# Design review of a nanobody against pseudoazurin

Target, bacterial pseudoazurin: MAVAAVLAAFTGSAFAADFEVRMLNKGSEGVMVFEPAFVKVNPGDSVTFVPTDKGHNVETIKDMIPDGASAFKSKMNETYKVTFDVPGVYGVKCTPHVGMGMVAAVVVGDAPANVEKVKAVKLPRRRGSSTPRSPWPSNRIGRTQNQ

Starting nanobody (VHH): EVQLQASGGGLVQAGGSLRLSCAASGRTVGIFPMAWFRQAPGKEREFVTAIELIFGFTSYTDSVKGRFTISRDNAKNTVYLEMNSLKPEDTAVYYCATDLPHFFTVDFGADEVDYWGQGTQVTVSS

Backbone model:
């Protein structure tokens, strides 16, 4: 459609977007989750982290933010909006629930420079596991990562 | 730009196994979620499985749970689909996909996919 093509030509200059990530006791991916657990955004976009269930916050994971970006940590139960200006991968956790795999990624831009640094980070392992940790429960209780 | 090359399809008897590969090249490989879809003759392309490449989250459609396993080799920029206990209803062209804008659910529609690879035919004889 000619109208759609014209709108696409202006999208990059028009406005910043905001994306919602919910913090849940139970989501489609299991218990104690960010939903979605991955969001791609452009520089200048924002993510609003919403404690849909109580008992959650959002905090950057050490060594999982790009150089030049500021770490952040919300208060418990705080709706928390972050504007992402520095391109890169941002790993975040819920502070009390990182051991249960409550993590998410925000990828800012198309060519983040800190991918290899992010992949090298070791997250807390669940009870006695010797394999790389999945952010979801390794001993499923009738659920997979994505029902 | 991203390019995807799916391979490993073939003819196999029911109960057999196949391993599909999807090699990715271009920008930003190894960070965006990757998925497998399949399309049987006369049907719409349907979601099969996906993997999130930062933390390793996986998802599967119900009909393949316990039989199919998605995995990754980031050093080779390749995602694999191990298909075991194959059934005639698994017969389809299998497509890999990437650059999904989010990851949380199993029921991605094909219209949510930004990049498709070439398909590879899987035929399961009874």
């Amino acid at each position: 459609m000619a109208v759609a093509a014209v709108l696409a030509a202006f999208t990059g200059s028009a406005f910043a977007a905001d994306f919602e990530v919910r913090m849940l006791n139970k989501g489609s991916e299991g218990v104690m989750v960010f939903e979605p657990a991955f969001v791609k955004v452009n520089p200048g976009d924002s993510v609003t982290f919403v404690p849909t269930d109580k008992g959650h916050n959002v905090e950057t994971i050490k060594d999982m933010i790009p150089d030049g970006a500021s770490a952040f940590k919300s208060k418990m139960n705080e709706t928390y909006k972050v504007t992402f200006d520095v391109p890169g991968v941002y790993g975040v956790k819920c502070t009390p629930h990182v051991g249960m795999g409550m993590v998410a990624a925000v990828v800012v831009g198309d060519a983040p420079a800190n991918v290899e640094k992010v992949k090298a980070v070791k997250l807390p392992r669940r009870r006695g596991s010797s394999t790389p940790r999945s952010p979801w429960p390794s001993n499923r209780i009738g659920r997979t990562q994505n029902q | 730009e991203v390019q995807l090359q799916a391979s490993g399809g073939g003819l196999v008897q029911a109960g057999g196994s196949l391993r599909l590969s999807c090699a990715a090249s271009g920008r930003t490989v190894g960070i965006f979620p990757m998925a497998w879809f399949r399309q049987a003759p006369g049907k719409e392309r349907e979601f099969v499985t996906a993997i999130e490449l930062i933390f390793g989250f996986t998802s599967y459609t119900d009909s393949v749970k316990g039989r199919f396993t998605i995995s990754r080799d980031n050093a080779k920029n390749t995602v694999y689909l191990e298909m075991n206990s194959l059934k005639p209803e698994d017969t389809a062209v299998y497509y890999c996909a990437t650059d999904l804008p989010h990851f949380f659910t199993v029921d991605f529609g094909a219209d949510e996919v930004d990049y498709w690879g070439q398909g590879t035919q899987v035929t399961v004889s009874s």

## The site

The site centered on strands of the target, taking in A37 to K40 and V103 to V107, with nearby loops and a helix at the edges. Residues are numbered sequentially along each chain, not by an antibody scheme. All structures and binding outcomes described here were computed, and none was measured.

In the starting model, binder I31 and F32 of CDR1 lay against a patch that included target F38, V107 and V115. CDR2 set binder F55 among hydrophobic residues such as target I61, M64 and L123. CDR3 formed backbone hydrogen bonds with target A37, F38 and K40 and reached the target loop at S28 and E29. Each candidate was built from, and compared with, the best design at that point, called the template.

## CDR3 along the target's strand and loop

Introducing T105N into the binder sharply lowered its predicted affinity for the target. Binder T105 had made no steady target contact, yet the asparagine variant could not be placed reliably. Lost contacts did not explain this, though the branched threonine may have helped shape CDR3. The starting design remained the template.

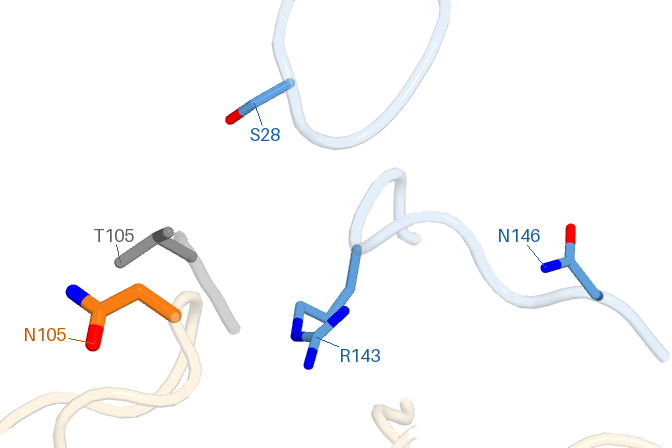
Binder T105N near target S28, R143 and N146, with the old side chain in gray, the new one in orange and target residues in blue. Here and below, any dashes link polar atoms that lie close in one sampled model; the description keeps to bonds found in a majority of the models.

With F104Y, the binder was predicted to hold the target more avidly. The phenylalanine had rested on target E29, with a backbone hydrogen bond to target S28. In a shifted pose, the tyrosine lay against target E35 and P36 instead. Tyrosine keeps a ring that can sit on proline and adds a hydroxyl, which plausibly suited this partly polar edge. This candidate became the template.

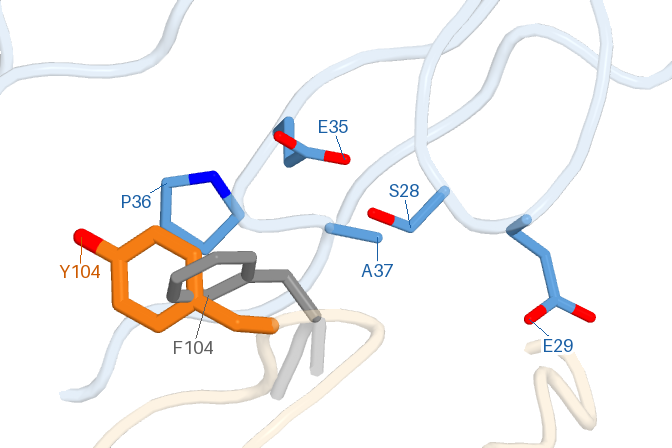
Binder F104Y with target S28, E29, E35, P36 and A37.

D99R with Y104F versus the template gave a large predicted advantage to the template. Binder D99 had formed a salt bridge with target K40, binder Y104 had contacted target E35 and P36, and the variant had no dependable pose. Y104F only restored the starting residue, with which the binder had still found a pose. The further damage therefore probably came from arginine bringing a positive charge toward the target's lysine. Neither substitution was kept.

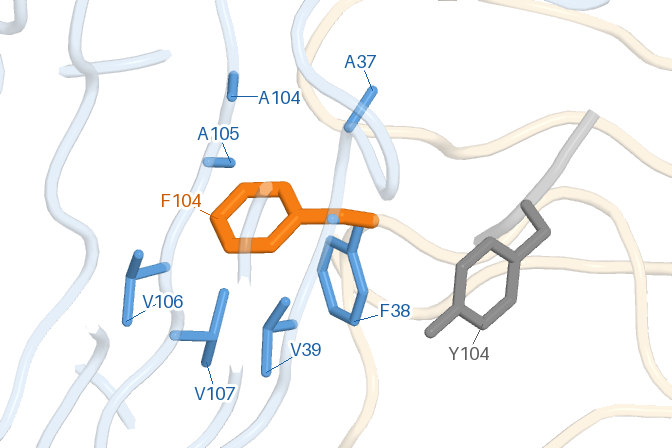
Binder Y104F, overlaid on the template's pose, near target A37, F38 and V39.

## The CDRs around target F38 and the nearby helix

E52K with L53R was strongly unfavorable for predicted binding. In CDR2, E52 had leaned on target F38 and L53 had only grazed target W136, but the variant gave no credible arrangement to compare. Long cationic side chains may have been a poor match for this largely apolar surface, although neither substitution was tested alone. The template stood.

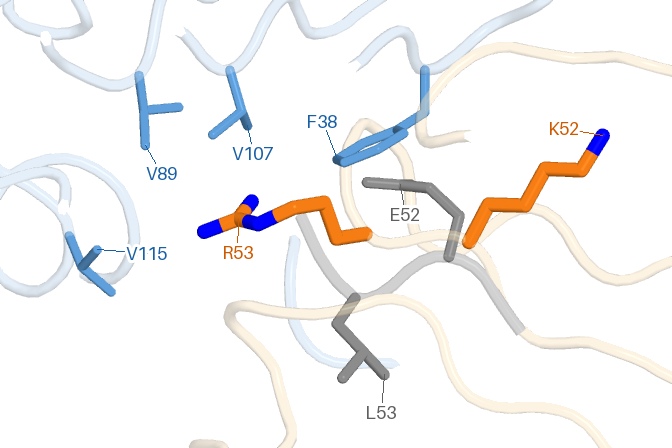
Binder E52K and L53R, overlaid on the template's pose, with target F38, V89, V107 and V115.

The G30D variant brought no real gain or loss in computed binding. Binder G30, in CDR1, had just brushed target K119, and the aspartate formed a salt bridge with that lysine as the pose shifted. An exposed ion pair often does little more than repay the cost of shedding water, which may explain the tie. This candidate was not adopted.

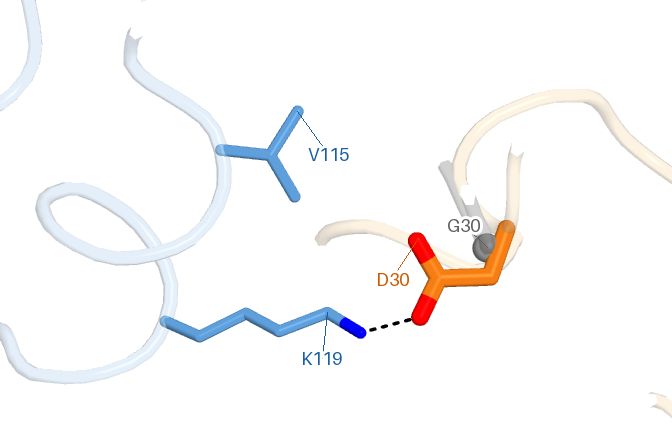
Binder G30D beside target V115 and K119.

Introducing L53F and P101F together greatly reduced the expected affinity. Binder L53 had been at the fringe of target W136, whereas P101 in CDR3 had shared a main-chain hydrogen bond with target K40. No trustworthy pose emerged for the variant. Proline restricts the backbone and may have held CDR3 ready for that pairing, but its role could not be separated from the added bulk at binder position 53. Both substitutions were discarded.

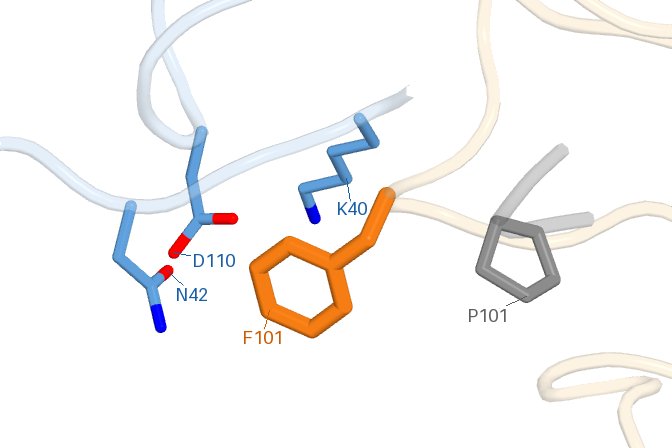
Binder P101F, overlaid on the template's pose, with target K40, N42 and D110.

With G30D and H102K, the binder was expected to bind more tightly. Binder H102, in CDR3, had only skimmed target F38 and V39, while the lysine settled against target F19 in a shifted pose. Binder G30 had been marginally in touch with target K119, and this time D30 found no steady partner.

Since G30D alone had been neutral, H102K was the likelier source of the gain, though a joint effect remained possible. Lysine's long chain and terminal charge can both sit well against an aromatic ring. This candidate became the template, now carrying G30D, H102K and F104Y.

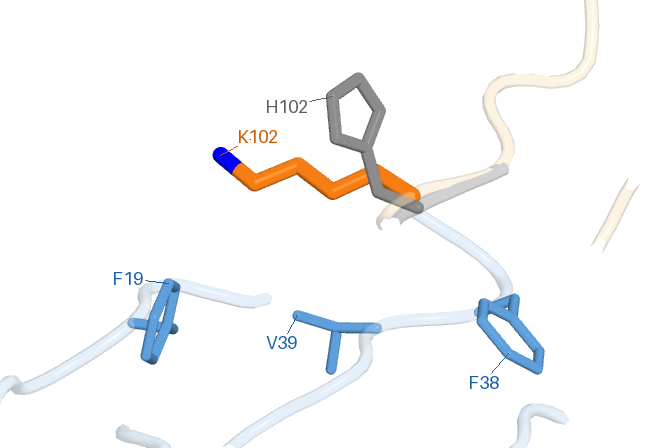
Binder H102K with target F19, F38 and V39.

## The hydrophobic patch under CDR2 and the flank of CDR3

F57R with T105N, set against the template, left the template far ahead in predicted binding. Binder F57 had covered target A37 and V103. The arginine instead hydrogen-bonded to the backbone of target G101 and V103, close to the like charge of target R126. Binder N105 stayed peripheral, adding target S28 to the threonine's faint contacts with target E29 and E35.

As the pose moved, binder Y60 and K65 gained hydrogen bonds to target E29 and S28 respectively, and binder F32 lost target V107. The new polar contacts apparently did not make up for lost apolar packing, but T105N had already been harmful alone, so F57R could not be assigned the blame. The template was retained.

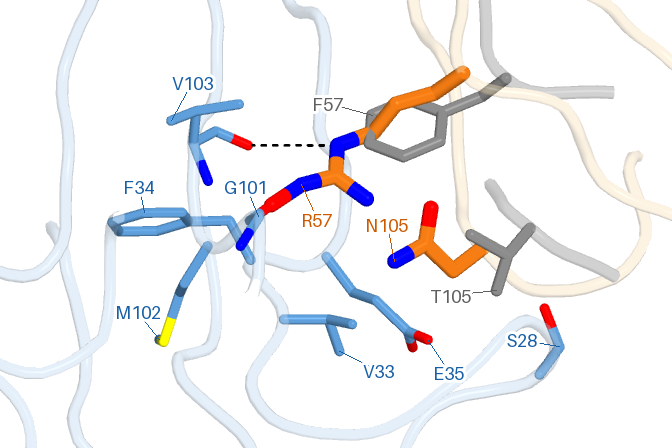
Binder F57R and T105N with target S28, E35, G101 and V103.

F55M with L100N was highly unfavorable for modelled binding. Binder F55 had nestled among target I61, M64, V103, A104, A105 and L123, while L100 in CDR3 had made only glancing contact with target F38. The variant could not be positioned with confidence. Removing a ring from the patch or making the CDR3 residue polar could each have contributed, and the pair was dropped.

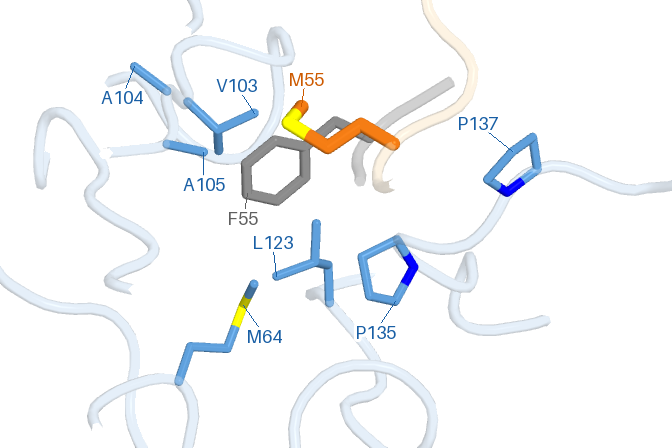
Binder F55M, overlaid on the template's pose, with target M64, V103, A104, A105 and L123.

The F55M variant, with no other change, was one to drop, as it was predicted to bind far worse. Methionine still reached target M64, V103, A104 and A105, but no longer I61 or L123. The pose shifted, and binder F32 came away from target V107. Hydrophobicity alone seemed insufficient here, probably because a thin, flexible side chain could not fill the patch as the broad ring had.

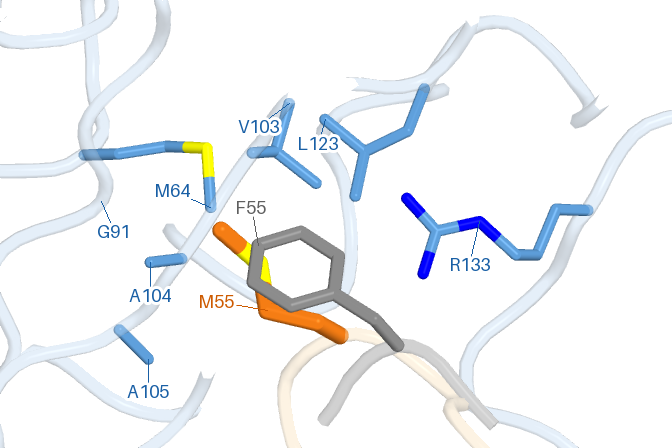
Binder F55M among target M64, G91, V103, A105 and L123.

Introducing T105N and V106L into CDR3 lowered the predicted affinity. Binder position 105 exchanged light contact with target E29 and E35 for packing against target P36. Binder V106 had rested on target S28, whereas the leucine had no consistent partner. The shifted pose also cost binder F103 its backbone hydrogen bond with target A37, suggesting that the pair disturbed how the loop lay along the strand. Neither substitution went forward.

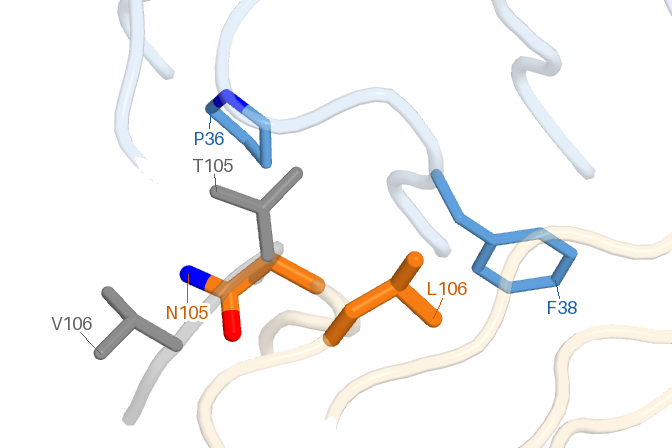
Binder T105N and V106L near target P36 and F38, with the template overlaid on the new pose.

With V106L alone, the binder was predicted to hold the target much less avidly. The leucine gave up valine's contact with target S28 and only brushed target F38. In the shifted pose, binder P101 and F103 lost their backbone bonds to target K40 and A37 respectively. Binder Y104 replaced K102 against target F19, and binder D30 approached the like charge of target E116.

Valine branches close to the backbone and favors extended conformations, so it may have supported the pairing of CDR3. The loss had been smaller alongside T105N, which indicated that these neighboring substitutions did not simply add up. The template was unchanged.

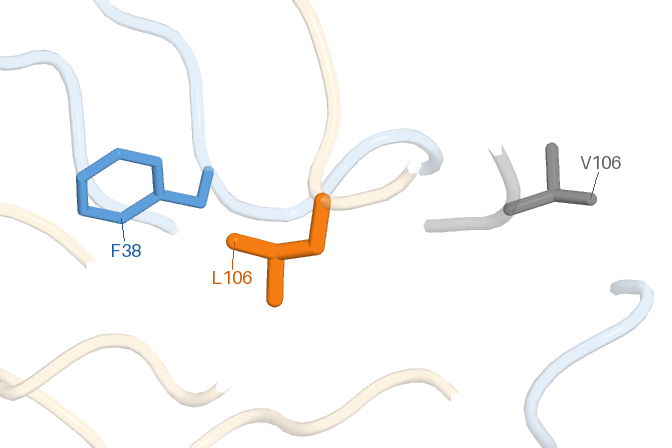
Binder V106L near target F38, with the template overlaid on the new pose.

F55M with V106L versus the template went to the template by a wide predicted margin. The binder took a different pose, in which M55 touched target A105 and W136 and had left the rest of the phenylalanine's patch. Binder position 106 moved from target S28 to target F38. Each substitution had been damaging alone, and combining them offered no rescue, so both were left behind.

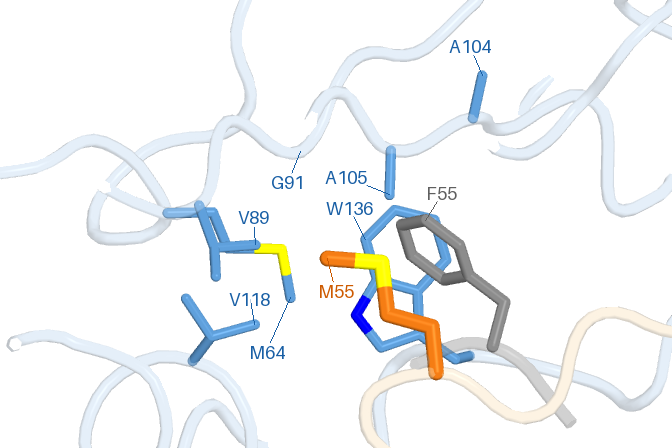
Binder F55M with target M64, V89, A105 and W136.

I54P was very unfavorable for computed binding. Binder I54, in CDR2, had spanned target F38 and A105, and the proline variant had no convincing pose. Proline offers less apolar reach, removes the backbone NH and constrains the chain, so it may also have displaced the adjacent binder F55. Isoleucine was retained.

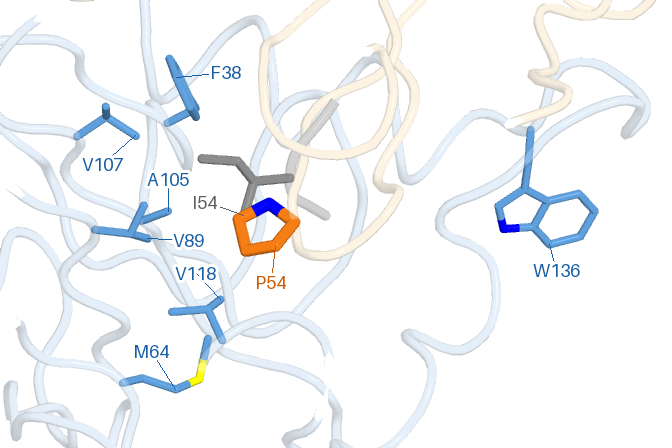
Binder I54P with target F38, M64, A105 and V107.

The A110P variant was predicted to bind about as well as the template. Neither alanine nor proline at this CDR3 position made lasting contact with the target, although the pose shifted. This part of the loop seemingly tolerated a constrained backbone without profiting from it, and the substitution was not carried forward.

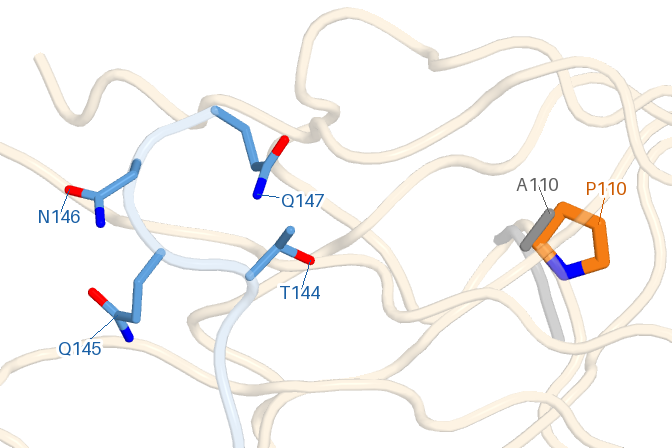
Binder A110P with target T144, Q145, N146 and Q147.

Introducing F55E into the binder steeply lowered its predicted affinity. The phenylalanine had occupied the patch bounded by target I61, M64, V103 to A105 and L123, and the glutamate variant yielded no reliable complex. Burying a carboxylate among apolar groups is costly, which probably compounded the loss of the ring. The template was kept.

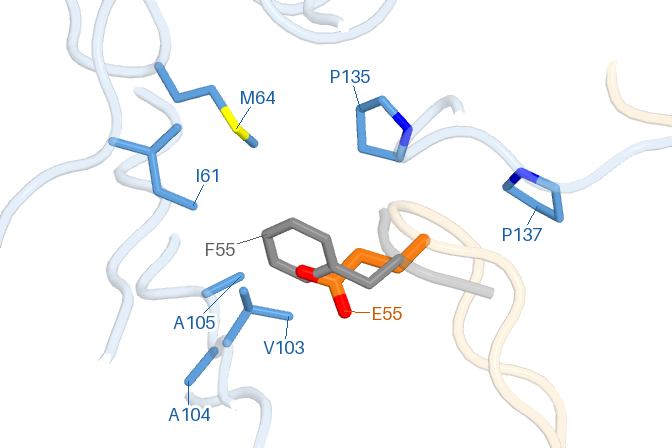
Binder F55E, overlaid on the template's pose, with target I61, M64, V103, A104 and A105.

## The interface as a whole

The best design was the candidate carrying G30D, H102K and F104Y. It was predicted to bind far better than the starting nanobody, with moderate confidence in the modelled interface.

Final nanobody: EVQLQASGGGLVQAGGSLRLSCAASGRTVDIFPMAWFRQAPGKEREFVTAIELIFGFTSYTDSVKGRFTISRDNAKNTVYLEMNSLKPEDTAVYYCATDLPKFYTVDFGADEVDYWGQGTQVTVSS

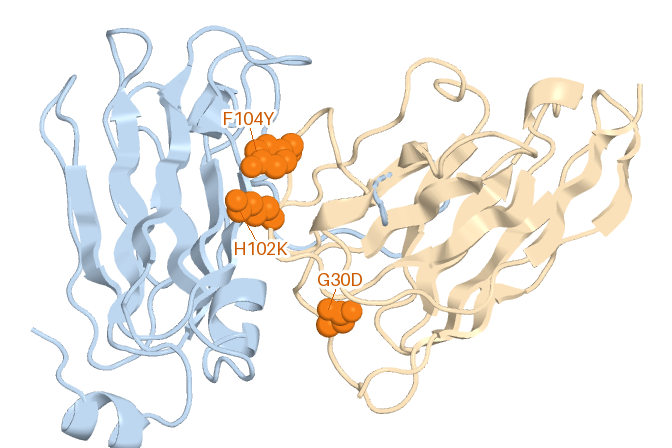
The final complex, with the target in pale blue, the binder in pale orange and the side chains changed by G30D, H102K and F104Y as orange spheres.

The predictions favored a binder that covered the target's apolar surface with well-fitted hydrophobic side chains. The clearest case was phenylalanine at binder position 55, against the patch around target M64, V103 and L123. Binder I54 and F57 flanked it, and binder I31 and F32 extended the cover over target V107, although those CDR1 residues were never varied.

In CDR3, the predictions favored keeping the backbone of binder P101 and F103 paired with target A37, F38 and K40. The gains came beside that pairing, from tyrosine at binder position 104 against target P36 and, probably, lysine at binder position 102 against target F19. The small, branched binder residues T105 and V106 were preferred over the replacements tried, despite their sparse contacts. Binder D30 showed no benefit on its own.

The binder changes to avoid, on these predictions, were methionine or glutamate at 55, proline at 54, asparagine at 105 and leucine at 106. Positive charges at 52, 53, 57 and 99, phenylalanine at 53 and 101, and asparagine at 100 were also suspect, though each was seen only alongside another substitution.